Scientist: The surface this nanobody covers is a patch of strands and loops on a putative secreted protein from Donghicola, possibly just one domain of it.

The target sequence: MRISSLLYPCLIGLLLGTPAHADEGVVEATKTTRKGMGWRVEVTVRHPDSGWDHYINYWIVETHAGDEIARRKLLHPHVNEQPFTRSLTSLTVPDGVHKVYIRLHCKRDGLSKTRYMVKLKK

The starting nanobody: QVQLQESGGGLVQAGGSLRLSCAAAGRISDIDEVGWFRQAPGKEREFVGTMEWSSGRTYYADSVKGRFIISRDNAKNTVYLQMNSLKPEDTAVYYCAANGLGPSSGNNYGYWGQGTQVTVSS

Structure prediction before any mutation:
Amino acid sequence: MRISSLLYPCLIGLLLGTPAHADEGVVEATKTTRKGMGWRVEVTVRHPDSGWDHYINYWIVETHAGDEIARRKLLHPHVNEQPFTRSLTSLTVPDGVHKVYIRLHCKRDGLSKTRYMVKLKK
Amino acid sequence: QVQLQESGGGLVQAGGSLRLSCAAAGRISDIDEVGWFRQAPGKEREFVGTMEWSSGRTYYADSVKGRFIISRDNAKNTVYLQMNSLKPEDTAVYYCAANGLGPSSGNNYGYWGQGTQVTVSS
């Protein structure tokens, strides 16, 4: 009759699964500095890099619409240097763009679904 | 494009020193980071150390901290790896690599030298 006892048994598993998503990594900090006609962009990444088969091998900069406008290739696994910070020395953005978005790419797991918004002030 | 060439490898007694050079040619303004890597027979390639080009900031693997020093000579566009207190475990082919950065529209820069052999005899 009145049934309010239906539960979502799958939801418990999903809530606990979030750390195992894994290996997308996390952008822990960003810093931007105006640099001539463009921007220096520093990105601090945490990821459980474990070797050449499993590491963040680049991060990208996208517009809001998802267009990739820059990429920072990472030369090697950072197994013991976590978190780590790397930069694009000069990012050029389309006119009128005040925000860009970082996505991490793991060699094993692909491009992160999470995007990290970066405001371009000044 | 960037071209990299290592030199300075050779045979050295344990406890000795050796300096490797990595000469860079081509579009040097496109370099953001230069690193040193090594590969011993039967092992994965290992990170040794890296230098951010514009800042000179360096990072080292724990296995070489305090023994190896990365430096550069801006007039010669050359990065050095000074290797001190060498151990038989340091025996490997040593590579320099550079991460060339610009807009990532269709380009993913990664430049590697051909390698130079270092052999540390006990």

Numbering runs sequentially along each chain, without an antibody scheme. What are the outcomes based on?

Colleague: Structures and changes in binding are all computed predictions, with nothing measured at the bench. Each trial is compared with the working design, the best one so far.

Scientist: Then take N108G, in the binder's CDR3. The asparagine only grazes target R71 and K73.

Colleague: It ranks worse, and the variant has no reliable pose. Such faint contacts don't explain that, though glycine may loosen the loop.

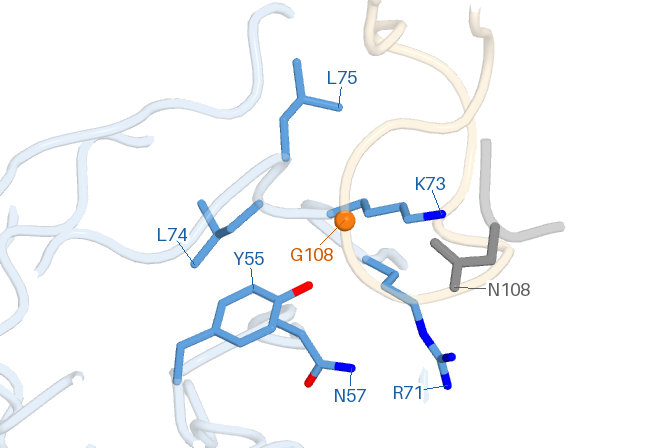
N108G laid onto the earlier pose near target R71 and K73, with the old side chain gray, the new one orange and target residues blue. Throughout, dashed lines are the polar contacts of just the one model drawn; the text goes by what most predictions agree on, which may be fewer bonds.

Scientist: What about E33Q in CDR1? The glutamate forms salt bridges with target R72 and R86 and lies against L75 and R86.

Colleague: That underperforms in silico, again without a dependable pose. Glutamine keeps the size but loses the charge, which probably matters beside the arginines.

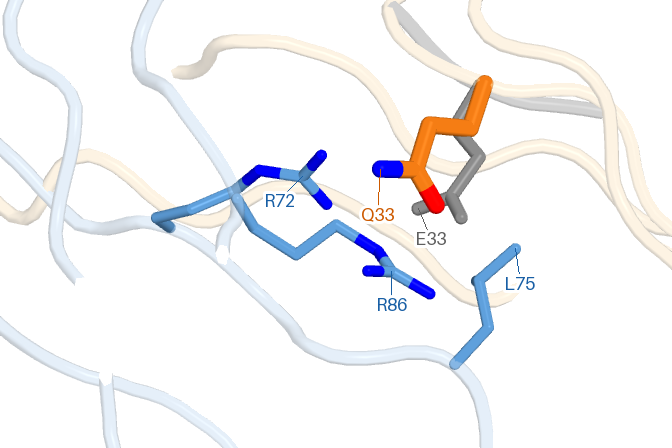
E33Q laid onto the earlier pose beside target R72, L75 and R86.

Scientist: N107Y changes a CDR3 residue with no lasting target contact.

Colleague: It scores above the start and becomes the working design. The tyrosine lies along target E68, I69, A70 and R71 and hydrogen-bonds to E68, while binder G106 gains a backbone hydrogen bond with R71. The ring plausibly anchors the loop along that strand, outweighing losses such as E33's salt bridge to R72.

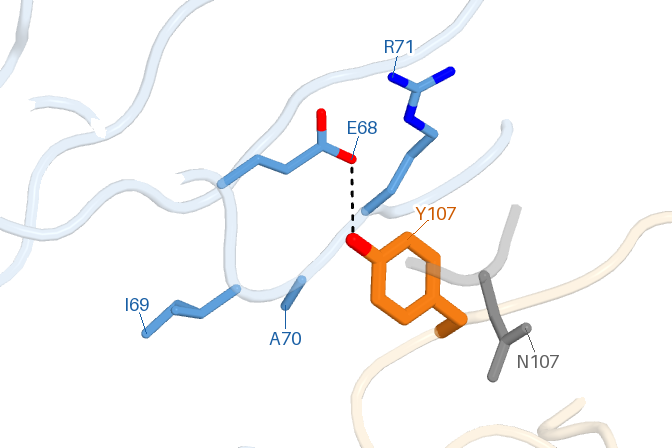
N107Y beside target E68 through R71, with the old binder laid onto the new pose.

Scientist: And Y59R in CDR2, where the tyrosine now just brushes target E81?

Colleague: The swap is expected to help, so it stays. Arginine rests against E81 and forms a salt bridge, and that charge pairing is the likely benefit.

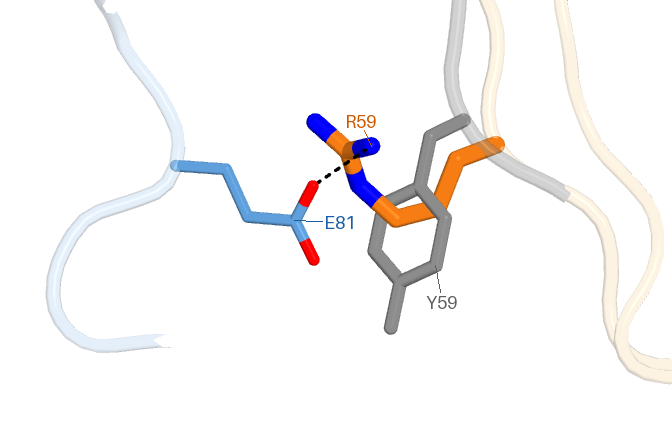
Y59R next to target E81.

Scientist: E52W and G110I come together. Binder E52 has no persistent contact, and G110 hardly reaches target K73 and L75.

Colleague: The pair outperforms the working design in silico, and both carry forward. The tryptophan leans on target R86, and the isoleucine covers K73, L74 and L75. Elsewhere, binder S105 gains hydrogen bonds to the backbone of target S90 and T92, while N99 loses its own to R72 and K73. More buried surface may be the reason, but neither swap can be credited alone.

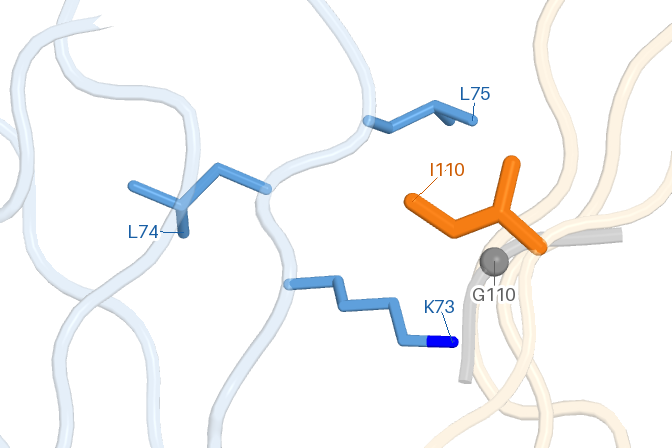
G110I against target K73, L74 and L75.

Scientist: How about T50S in CDR2? The threonine makes only glancing contact with target H76.

Colleague: It ranks far worse, with no trustworthy pose. The contacts don't account for it. Perhaps the lost methyl group supports the binder's own structure.

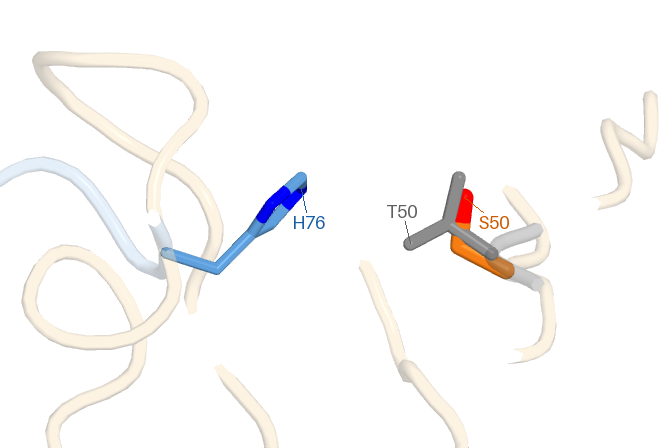
T50S laid onto the earlier pose near target H76.

Scientist: Now D32E with Y107I. Binder D32 is only just in reach of target R72, while Y107 hydrogen-bonds to E68 and covers I69 through R71.

Colleague: Together they score far below the working design. E32 gains a salt bridge with R72 and hydrogen bonds to target S87, but I107 merely skims R71 and K73, and binder S105 loses its hydrogen bonds. Losing the tyrosine is the likelier cause, given its earlier effect, though this trial can't separate the two.

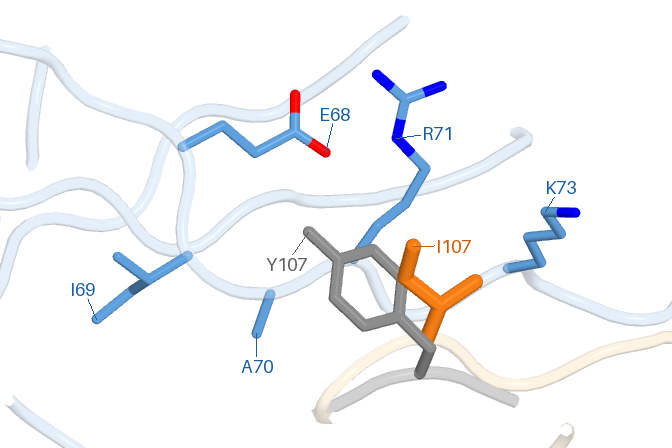
Y107I near target E68 through R71 and K73.

Scientist: What does G106F do? That CDR3 glycine makes backbone hydrogen bonds with target R71 and S90.

Colleague: It is expected to hurt. Phenylalanine contacts target A70 and T92 and keeps the R71 bond, but the S90 bond goes, and binder Y107 leaves I69. A side chain here may crowd the loop's fit between the strands.

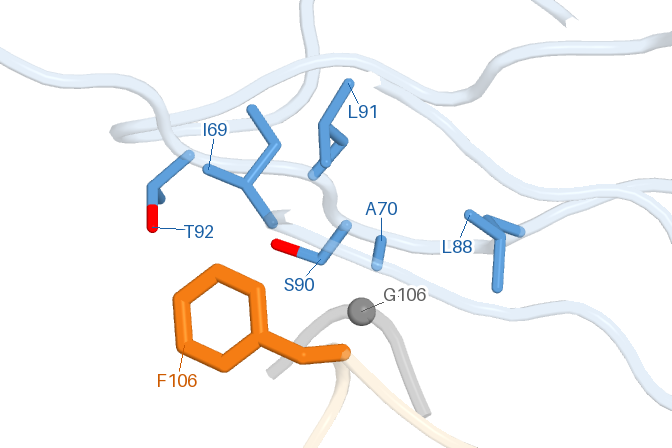
G106F among target I69, A70, L88, S90, L91 and T92.

Scientist: And G106P, replacing the same glycine with its two backbone bonds?

Colleague: That underperforms badly in silico. Proline touches target A70, but both bonds disappear, along with those of binder S105. It has no backbone NH and restricts the chain's shape, so it probably disrupts the pairing more than phenylalanine does.

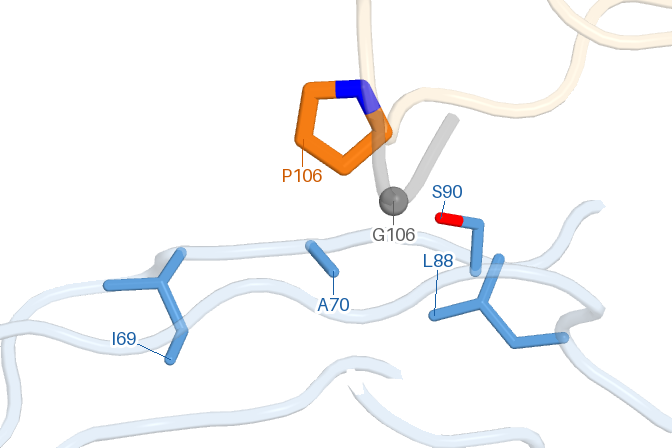
G106P near target I69, A70, L88 and S90.

Scientist: Next door is S105R. The serine hydrogen-bonds to the backbone of target S90 and T92, and to the T92 side chain.

Colleague: It ranks about the same, so serine stays. Arginine scarcely meets either residue, which suggests those bonds are dispensable.

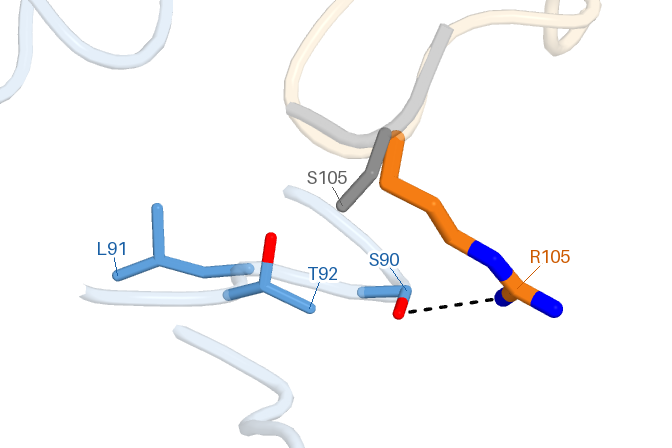
S105R beside target S90, L91 and T92.

Scientist: R59P replaces the arginine that rests on target E81 and forms a salt bridge with it.

Colleague: This scores below the working design. Proline hardly reaches E81. Like the original tyrosine, it offers no positive charge, which is probably what this spot favors.

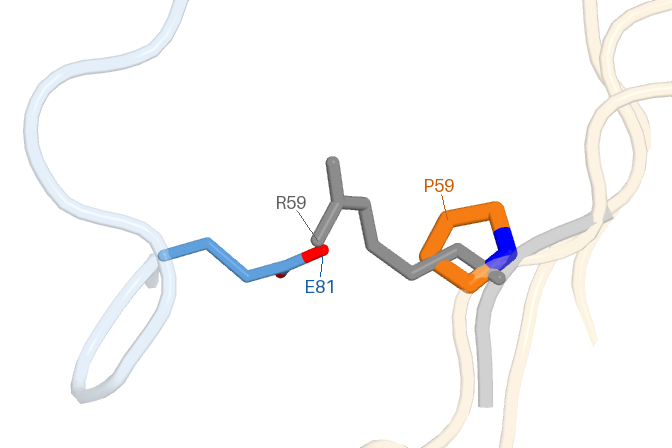
R59P near target E81.

Scientist: What about N108D? By now the asparagine lies against target R72 and K73 and hydrogen-bonds to the K73 backbone.

Colleague: It is expected to hurt a great deal. Aspartate gains a salt bridge with R72 but loses the K73 contacts. Asparagine's amide can donate a hydrogen bond, whereas aspartate's side chain cannot and glycine has none, so the amide may help seat the loop.

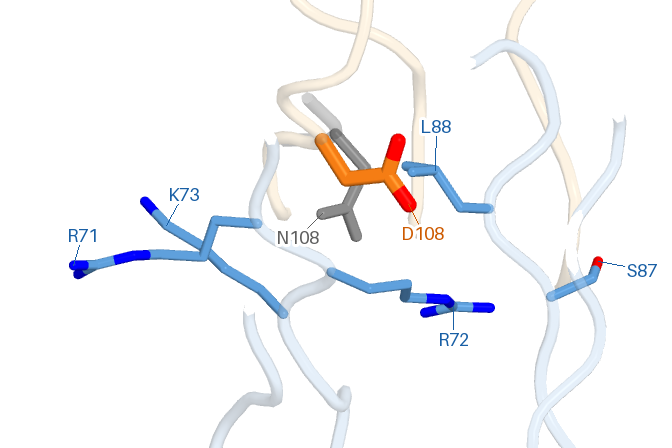
N108D near target R71, R72, K73, S87 and L88.

Scientist: And S105L, at the serine that bonds to target S90 and T92?

Colleague: It scores level with the working design and isn't kept. Leucine only brushes those residues. With arginine also tolerated, this position seems undemanding.

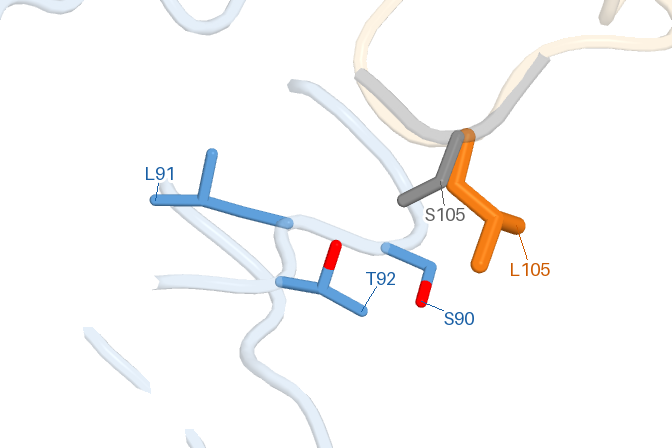
S105L beside target S90, L91 and T92.

Scientist: N99M changes a CDR3 asparagine that now grazes target R72 and K73.

Colleague: The ranking hardly moves, so asparagine remains. Methionine settles against R72, a contact that apparently adds little.

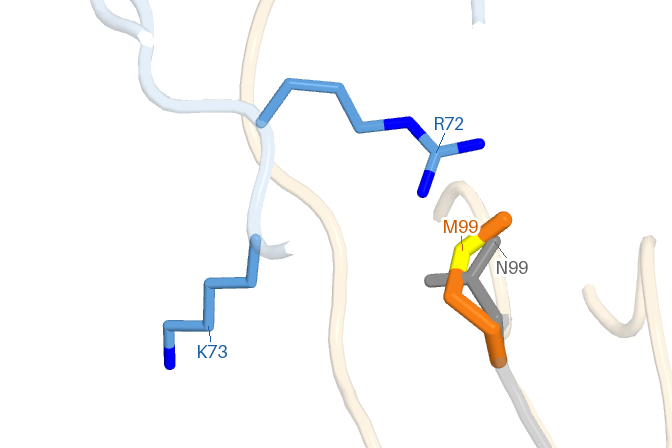
N99M near target R72 and K73.

Scientist: How does Y109H fare? That CDR3 tyrosine has no regular contact with the target.

Colleague: It ranks better and joins the working design. Histidine only just reaches target K73, but the backbone of binder N108 gains a hydrogen bond to that lysine. The benefit may be indirect, through the loop's shape.

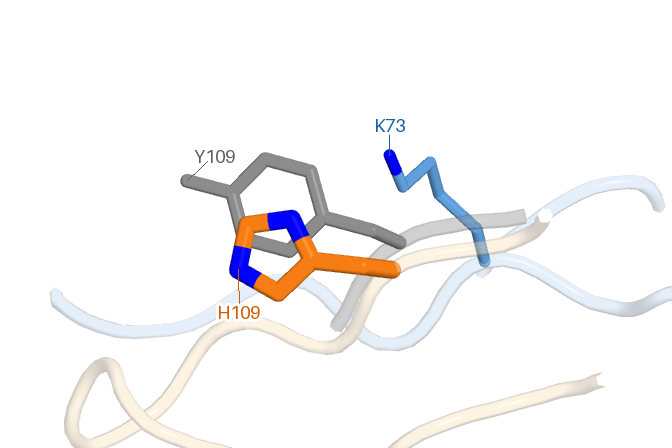
Y109H near target K73.

Scientist: What about G106P in this background, where the glycine has a backbone bond to target R71?

Colleague: Again it scores far below the working design. Proline just skims target S90, the R71 bond is gone, and binder S105 loses its bonds too. The backbone pairing is again the likely casualty.

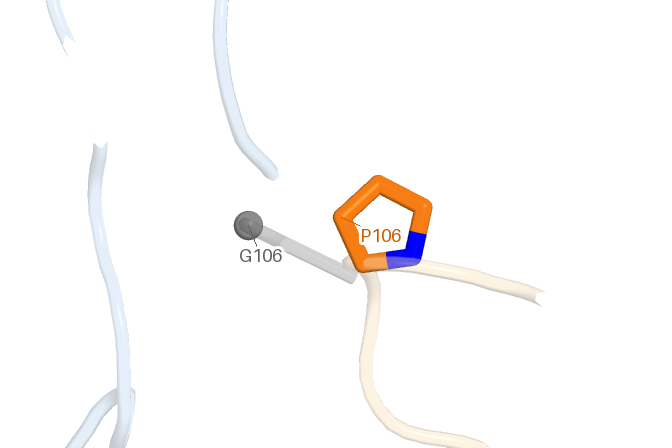
G106P with the old binder laid onto the new pose and no target residue close enough to draw.

Scientist: Which design is best overall?

Colleague: The one carrying E52W, Y59R, N107Y, Y109H and G110I. It ranks far better than the start, and its interface is predicted with confidence.

Its sequence: QVQLQESGGGLVQAGGSLRLSCAAAGRISDIDEVGWFRQAPGKEREFVGTMWWSSGRTRYADSVKGRFIISRDNAKNTVYLQMNSLKPEDTAVYYCAANGLGPSSGYNHIYWGQGTQVTVSS

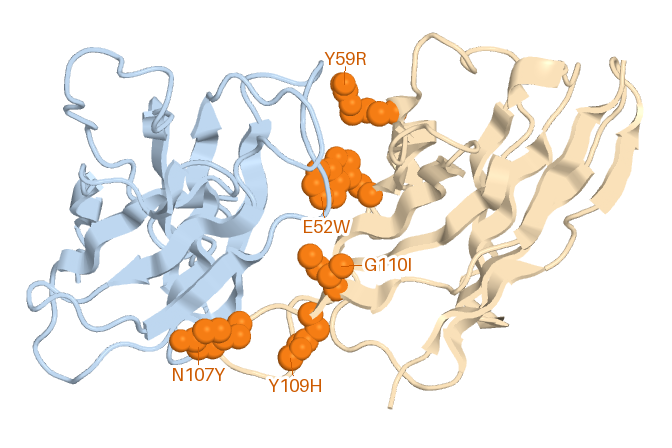
The final complex, with the target pale blue, the binder pale orange and side chains that differ from the start as orange spheres.

Scientist: So what does this target want from a binder?

Colleague: The predictions favor a CDR3 laid along target E68 through L75, with tyrosine at binder 107, glycine at 106 for backbone pairing, asparagine at 108 and histidine at 109. They also favor matched charges: binder E33 with target R86, and binder R59 with target E81. Binder D32 pairs with R72 as well, though it is never changed alone.

Binder W52 on target R86 and binder I110 on K73 through L75 are favored as a pair. The framework adds contacts that no trial tests, with binder F37, R45, F47 and W112 spread over target W52, L75 and H76.

Binder position 105 looks tolerant, and 99 accepts methionine. The predictions argue against phenylalanine or proline at 106, glycine or aspartate at 108, serine at 50, and removing the charge at 33 or 59. A new salt bridge is no guarantee of better predicted binding when it comes at the cost of the loop's fit along the strand.